# Designing a minibinder for an Sm domain-containing protein

An isoleucine on a β-strand is the landmark of this site on the Sm domain-containing protein from Tubulinosematidae: the starting minibinder meets it through both backbone and side chain. All structures and outcomes here are computed predictions, untested by experiment.

Target sequence: MKEDEKKQHIFVELDNYKNKVVTVKLLTGQHISGVLDSFDKVPNIVLSKIKDEEWEYGEKIICLGHSIVSIALGKPIF

Starting binder sequence: SKKGVFLMIFVEKKSKNKVILKAYEADGDKITETKKVTLESPEEKIEKAAEEIIKIVMSAANSEEEQEELFKKLLDILKKFLQ

In silico complex, binder last:
């Protein structure tokens, strides 16, 4: 792990996660996975459906930043 | 309290000209759909729908800057879905 990465919060620069699959943990304990489409300063984030998965109709989900506990690369491993 | 923390907004494209917005709120450790707005073209209706949802999901505790940023993101999504 690079020295510079240790200077950042556990919510590391979201720019590095853009257009990649991420998993968002909500304050309720539930997890939502999607492709990180965009974000703002809060950070509110926009997730798009993962290619070839159960999400139909090109839906997007806006996760409200105040309800986000963590954002991690990839899907959860069970 | 029934007025829990809002978690997320689902944007569902139903057809070329129809989008549904759903706001989801925390109810203890569960997620509840609290508001549904159906939107059809044109652009003026897009802005009103975005304002309505933002007003519902953003409490007085959120700054005006935070509300504006979320409004812009939602508006951009809706414009792309309804083109």
């Amino acid at each position: 792990m690079k020295e510079d990465e240790k200077k950042q919060h556990i919510f590391v620069e979201l720019d590095n996660y853009k257009n990649k699959v991420v998993t968002v943990k909500l304050l309720t304990g539930q997890h939502i996975s999607g492709v990180l489409d965009s974000f703002d300063k809060v950070p509110n984030i926009v997730l798009s459906k993962i290619k070839d998965e159960e999400w139909e109709y090109g839906e997007k989900i806006i996760c409200l930043g105040h309800s986000i506990v963590s954002i991690a690369l990839g899907k959860p491993i069970f | 309290s029934k007025k829990g923390v809002f978690l997320m907004i689902f944007v569902e494209k139903k057809s070329k000209n129809k989008v549904i917005l759903k706001a989801y709120e925390a109810d203890g450790d569960k997620i509840t759909e609290t508001k549904k707005v159906t939107l059809e073209s044109p652009e003026e209706k897009i802005e009103k729908a975005a304002e309505e949802i933002i007003k519902i999901v953003m409490s007085a505790a959120n700054s005006e800057e935070e509300q504006e940023e979320l409004f812009k993101k939602l508006l951009d999504i809706l414009k792309k879905f309804l083109q």

That isoleucine is target Ile62. The binder's first strand pairs with the target's backbone from Lys60 to Leu64, while its second helix lies across target Val42, Asn44, Val46, Ile62 and Leu64. Each variant is built on the best design so far and compared with it. Every change is to the binder.

## Variant 1

Phe6→Leu, Leu7→Phe and Ala26→Val together seem to hurt predicted binding badly. Binder Phe6 and Ala26 only graze the target, but Leu7 nestles against target Leu26, Leu27, Thr28 and Ser67. The variant has no reliable pose. An aromatic ring may crowd that spot, though the three changes cannot be separated.

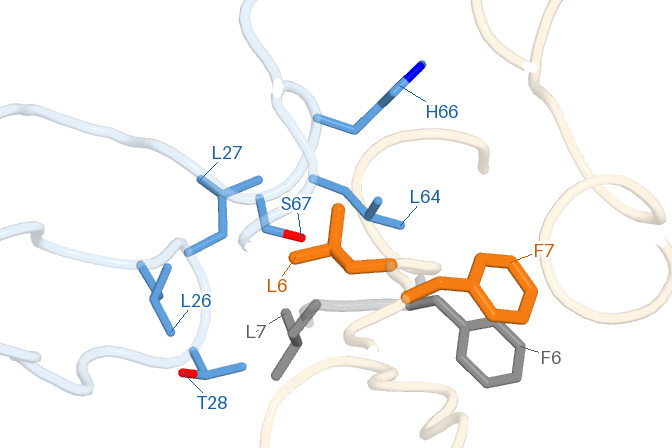
Leu7→Phe and Phe6→Leu near target Leu27, Leu64 and Ser67, with old side chains gray, new ones orange and target residues blue. Here and below, any dashes link polar atoms that lie close in one sampled model; the text follows the consensus of the predictions, so the two can differ.

## Variant 2

Leu70→Asn behaves in the model as a severely compromised binder. The leucine rests on target Asn44 and Leu64, and with asparagine no convincing complex forms. A polar amide is probably a poor cover for the target's leucine.

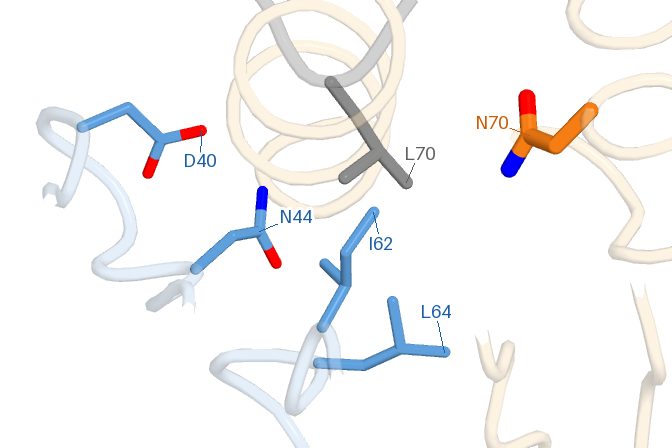
Leu70→Asn, overlaid on the earlier pose, near target Asn44 and Leu64.

## Variant 3

The Leu7→Ile variant is predicted to bind worse. Isoleucine keeps the backbone hydrogen bonds to target Leu64 and Ser67 and still touches Leu27, but loses Leu26 and Thr28. Its shape may fit this hollow less well.

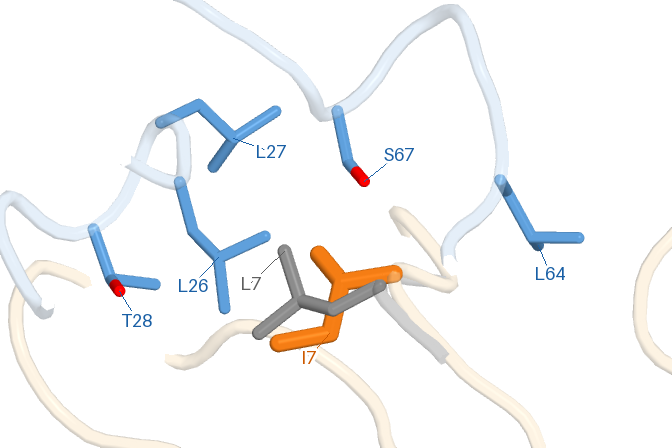
Leu7→Ile among target Leu26, Leu27, Thr28 and Ser67.

## Variant 4

Adding Ile9→Val, Asp29→Asn and Ile77→Ala is expected to make binding much weaker. Binder Ile9 pairs with target Ile62, Asp29 hydrogen-bonds to Gln30 through a backbone contact, and Ile77 covers Val46, Lys60 and Ile62. No dependable pose remains. Lost hydrophobic bulk is a plausible cause, but no single change can be blamed.

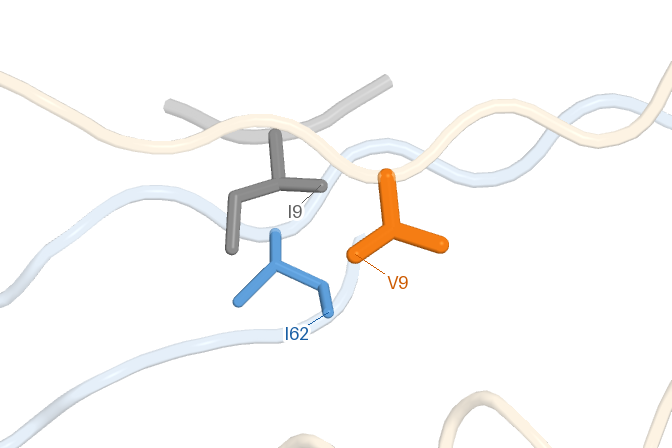
Ile9→Val, overlaid on the earlier pose, beside target Ile62.

## Variant 5

Ile31→Arg likely gives a tighter binder in the model, and it becomes the best design so far. Isoleucine lies against target Gln30, which arginine merely brushes. Elsewhere, binder Glu12 leaves the like-charged target Glu59, and new hydrogen bonds reach His66 and Glu59. Those shifts also occur in variant 3, so the contacts do not explain the gain.

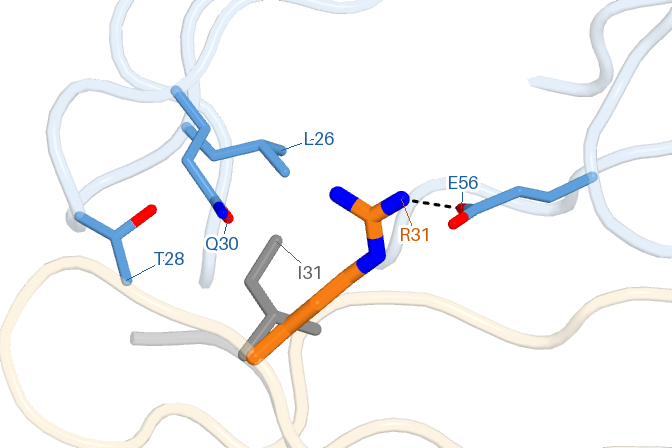
Ile31→Arg near target Gln30 and Glu56.

## Variant 6

Val11→Phe appears to impair predicted binding greatly. The valine pairs with the backbone of target Glu59 and Lys60 and leans on Ile62. With phenylalanine the model cannot place the binder reliably, perhaps because the ring is too large for the paired strands.

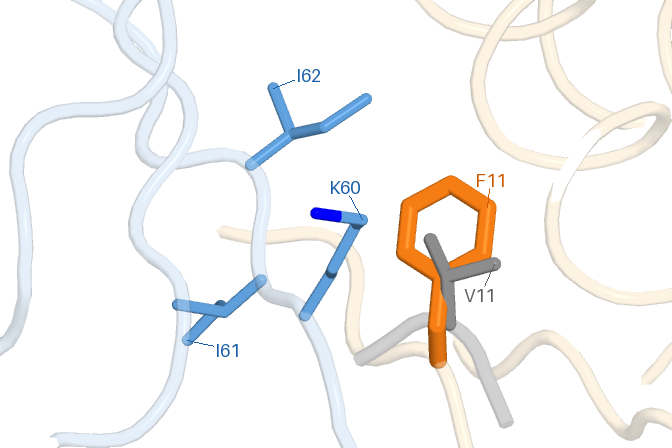
Val11→Phe beside target Lys60, Ile61 and Ile62.

## Variant 7

Val57→Gln seems very harmful to modelled binding. This valine, on the binder's first helix, touches target Leu64, and glutamine yields no trustworthy pose. As with binder position 70, the target's leucine seems to prefer a nonpolar neighbor.

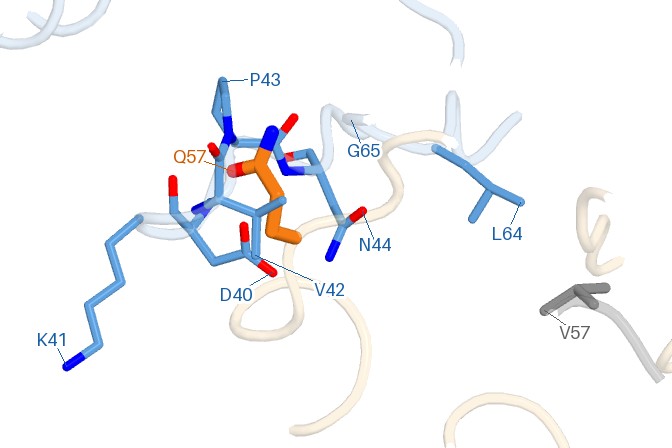
Val57→Gln, overlaid on the earlier pose, near target Val42, Asn44 and Leu64.

## Variant 8

The variant with Val5→Phe, Phe10→Glu and Val11→Phe behaves as a far poorer binder in the prediction. Binder Val5 has only glancing contacts, while Phe10 rests on target Tyr57 and Ile61. No clear pose emerges. Val11→Phe does that by itself, so little is learned about the other two changes.

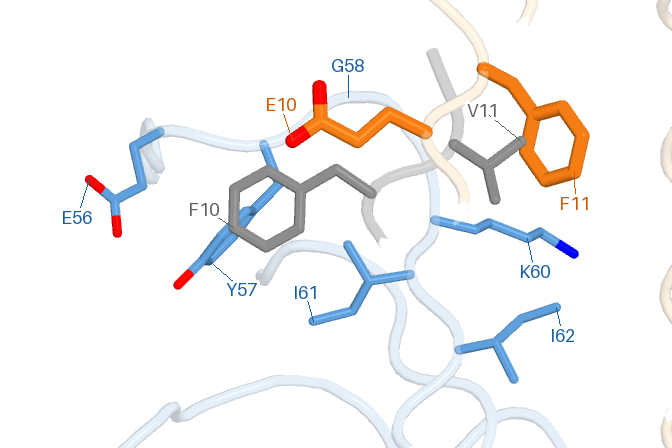
Val11→Phe and Phe10→Glu near target Tyr57, Ile61 and Ile62.

## Variant 9

With Leu7→Val, Phe10→Glu and Glu65→Leu, the design is predicted to bind far worse. Two hydrophobic side chains on the pairing strand are replaced, and leucine cannot keep binder Glu65's salt bridge to target Lys41. The model settles on no pose, leaving each change's share unknown.

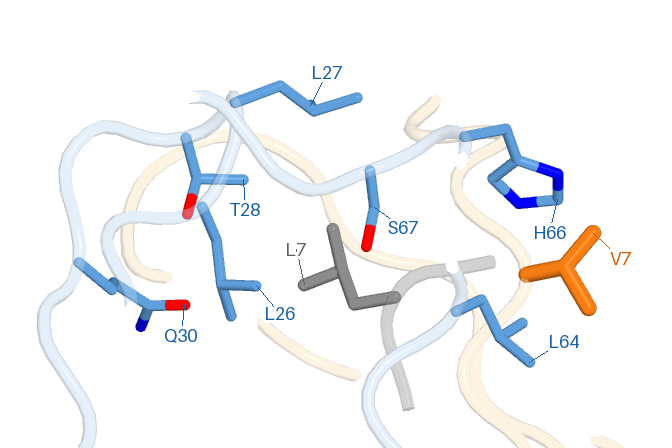
Leu7→Val, overlaid on the earlier pose, near target Leu26, Leu27 and Ser67.

## Variant 10

Adding Ile9→Leu should make computed binding much weaker. The isoleucine both pairs with target Ile62 and presses on its side chain, whereas leucine gives no credible complex. The two are isomers, so shape probably matters more than size here.

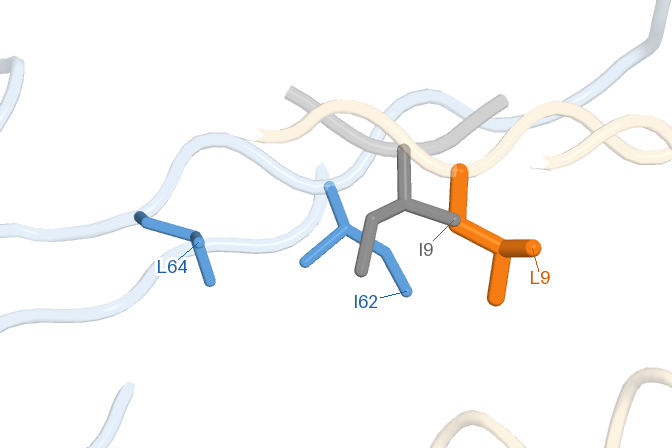
Ile9→Leu beside target Ile62 and Leu64.

## Variant 11

Arg31→Leu, Asn62→Ser and Glu69→Ser together make a looser binder, the model predicts. Binder Leu31 settles against target Gln30, and Ser62 loses the hydrogen bond to His66. Binder Ser69 replaces an unfavorable charge pairing with a hydrogen bond to target Asp40, but gives up Lys41 and Val42. The losses may outweigh that relief.

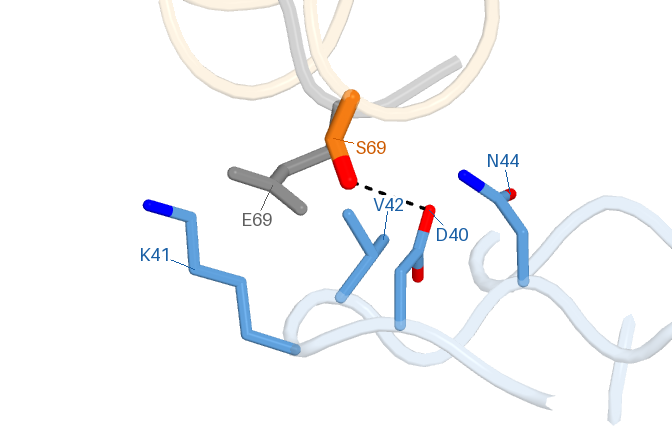
Glu69→Ser near target Asp40, Lys41 and Val42.

## Variant 12

Asp29→Lys, Arg31→Ile and Met58→Arg appear to damage predicted binding heavily. All three positions start with only faint target contacts. Binder Ile31 returns to target Gln30, Lys29 skims Thr28, and Arg58 finds no steady partner. Elsewhere, binder Val11 leaves target Ile62 and Val57 leaves Leu64. That lost packing, along with undoing variant 5, may contribute.

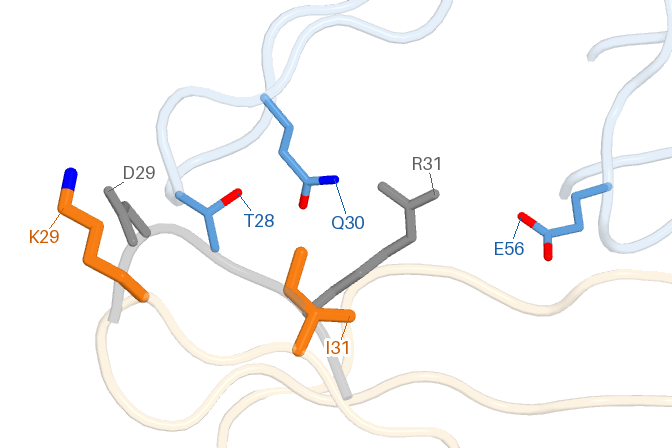
Arg31→Ile and Asp29→Lys near target Thr28, Gln30 and Glu56.

## Variant 13

Val11→Asn, Glu66→Ser and Leu74→Glu seem to hurt modelled binding severely. Binder Val11 and Leu74 both touch target Ile62, and Glu66 lies against Val42. No reliable pose survives, possibly because an amide and a charge now flank the hydrophobic target Ile62.

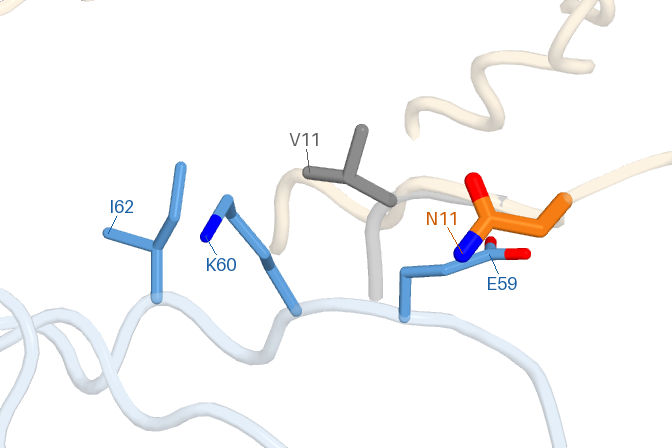
Val11→Asn, overlaid on the earlier pose, near target Glu59, Lys60 and Ile62.

## Variant 14

Lys22→Glu behaves as a badly compromised binder in the model. This lysine, on the binder's second strand, has no steady target contact, yet reversing its charge leaves no convincing pose. The contacts do not explain why.

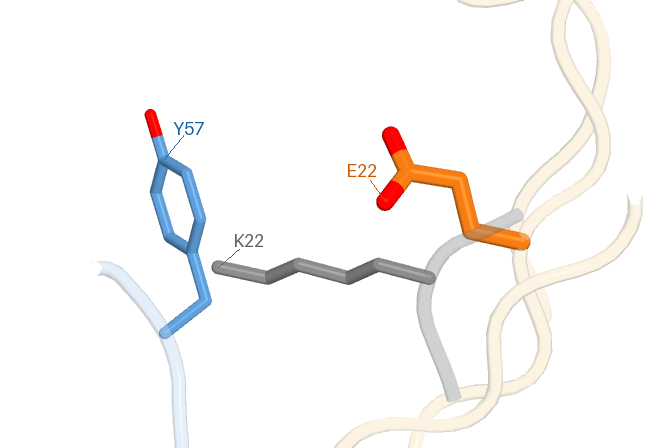
Lys22→Glu, overlaid on the earlier pose, with target Tyr57.

## Variant 15

The Met8→Lys variant is expected to bind far worse. Methionine lies on target Ile32 and Ile61. Lysine keeps Ile61 and forms a salt bridge with Glu59, but the binder adopts a different pose. The charge is probably unwelcome between those isoleucines.

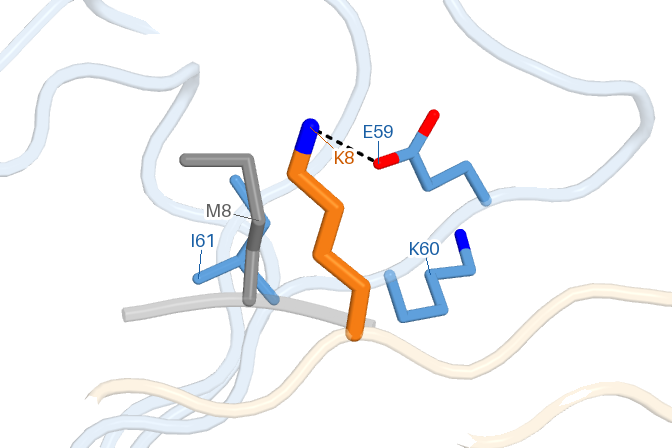
Met8→Lys near target Glu59 and Ile61, with the old binder overlaid on the new pose.

## Variant 16

Adding Lys30→Leu, Glu66→Trp and Lys73→Ser should weaken predicted binding greatly. Binder Lys30 is peripheral, Glu66 touches target Val42, and Lys73 hydrogen-bonds to Ser38 while covering Val46. The variant has no dependable pose. Tryptophan may be too bulky or serine too short.

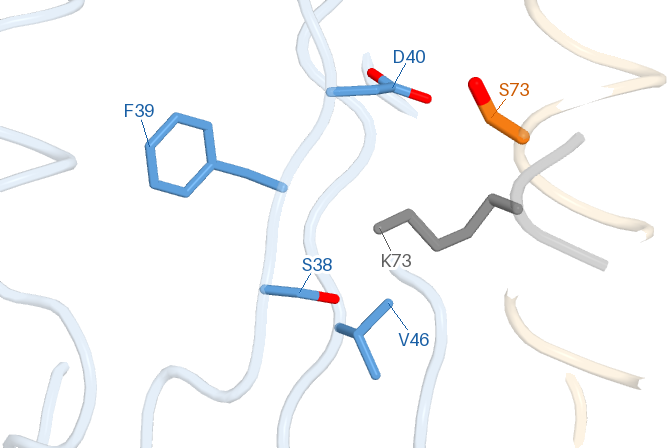
Lys73→Ser, overlaid on the earlier pose, near target Ser38 and Val46.

## Variant 17

Glu12→Leu, Glu69→Lys and Lys73→Tyr likely make a much looser binder in the model. Binder Tyr73 hydrogen-bonds to target Ser38 and Phe39 but leaves Val46, and Lys69 trades a like-charged neighbor, target Asp40, for another, Lys41. The strand pairing also slips: binder Leu12, rather than Val11's usual partner arrangement, now bonds to target Glu59 and Lys60, Phe10 pairs with Ile62, and Leu7 loses Leu64. This shift probably costs more than the new bonds return.

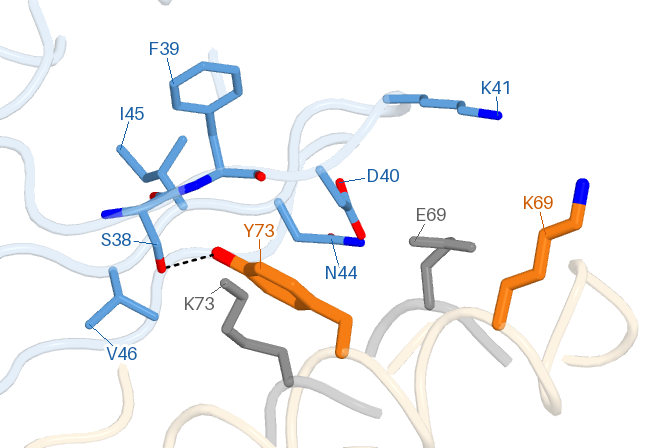
Lys73→Tyr and Glu69→Lys near target Ser38, Phe39, Asp40 and Lys41.

## Variant 18

Leu7→Val, Phe10→Glu and Lys73→Leu appear to improve predicted binding, and all three are kept. Binder Val7 loses target Thr28 but retains the backbone bonds and, unlike isoleucine, Leu26. Binder Glu10 still touches target Tyr57 and Ile61 and adds a hydrogen bond to Gly58's backbone. Binder Leu73 gives up target Ser38 to lie on Asn44 and Val46, a plausible fit for a nonpolar side chain. Binder Arg31 now hydrogen-bonds to target Gln30.

Variant 9 shares the first two changes, so the difference suggests that keeping binder Glu65, gaining Leu73, or both, matters.

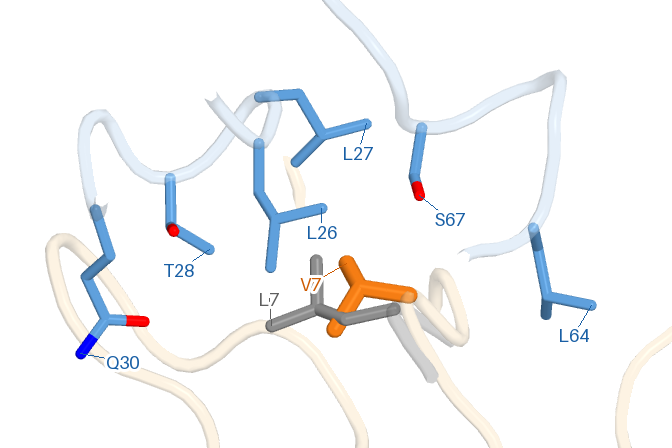
Leu7→Val near target Leu26, Leu27, Leu64 and Ser67.

## The final design

Variant 18 is the best overall, with a confidently modelled interface and far better predicted binding than the start. It carries Leu7→Val, Phe10→Glu, Ile31→Arg and Lys73→Leu.

Final binder sequence: SKKGVFVMIEVEKKSKNKVILKAYEADGDKRTETKKVTLESPEEKIEKAAEEIIKIVMSAANSEEEQEELFKLLLDILKKFLQ

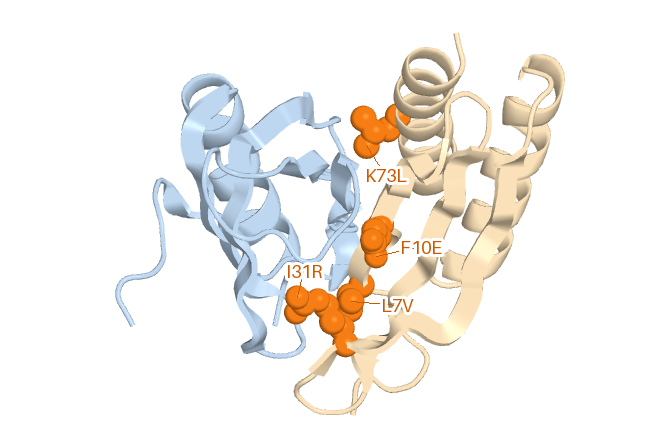
The final complex, with the target pale blue, the binder pale orange and side chains that differ from the start as orange spheres.

## What the target wants from a binder

The predictions favor a strand paired with target Glu59 to Leu64 through binder positions 7, 9 and 11. They favor valine or leucine at 7, nonpolar methionine at 8, isoleucine at 9 and compact valine at 11. Position 10 can accept glutamate.

They also favor a hydrophobic cover from the helices: binder Val57 and Leu70 on target Leu64, Leu74 and Ile77 on Ile62, and Leu73 on Val46. At the rim, the final model has binder Arg31 reaching target Gln30, Tyr57 and Glu56, Asn62 hydrogen-bonded to His66, and Glu65 salt-bridged to Lys41.

The predictions argue against polar side chains at binder positions 57 and 70, lysine at 8, a ring at 11, glutamate at 22, and even the modest swaps to isoleucine at 7 or leucine at 9. New polar contacts do not appear to compensate for displacing the paired strand.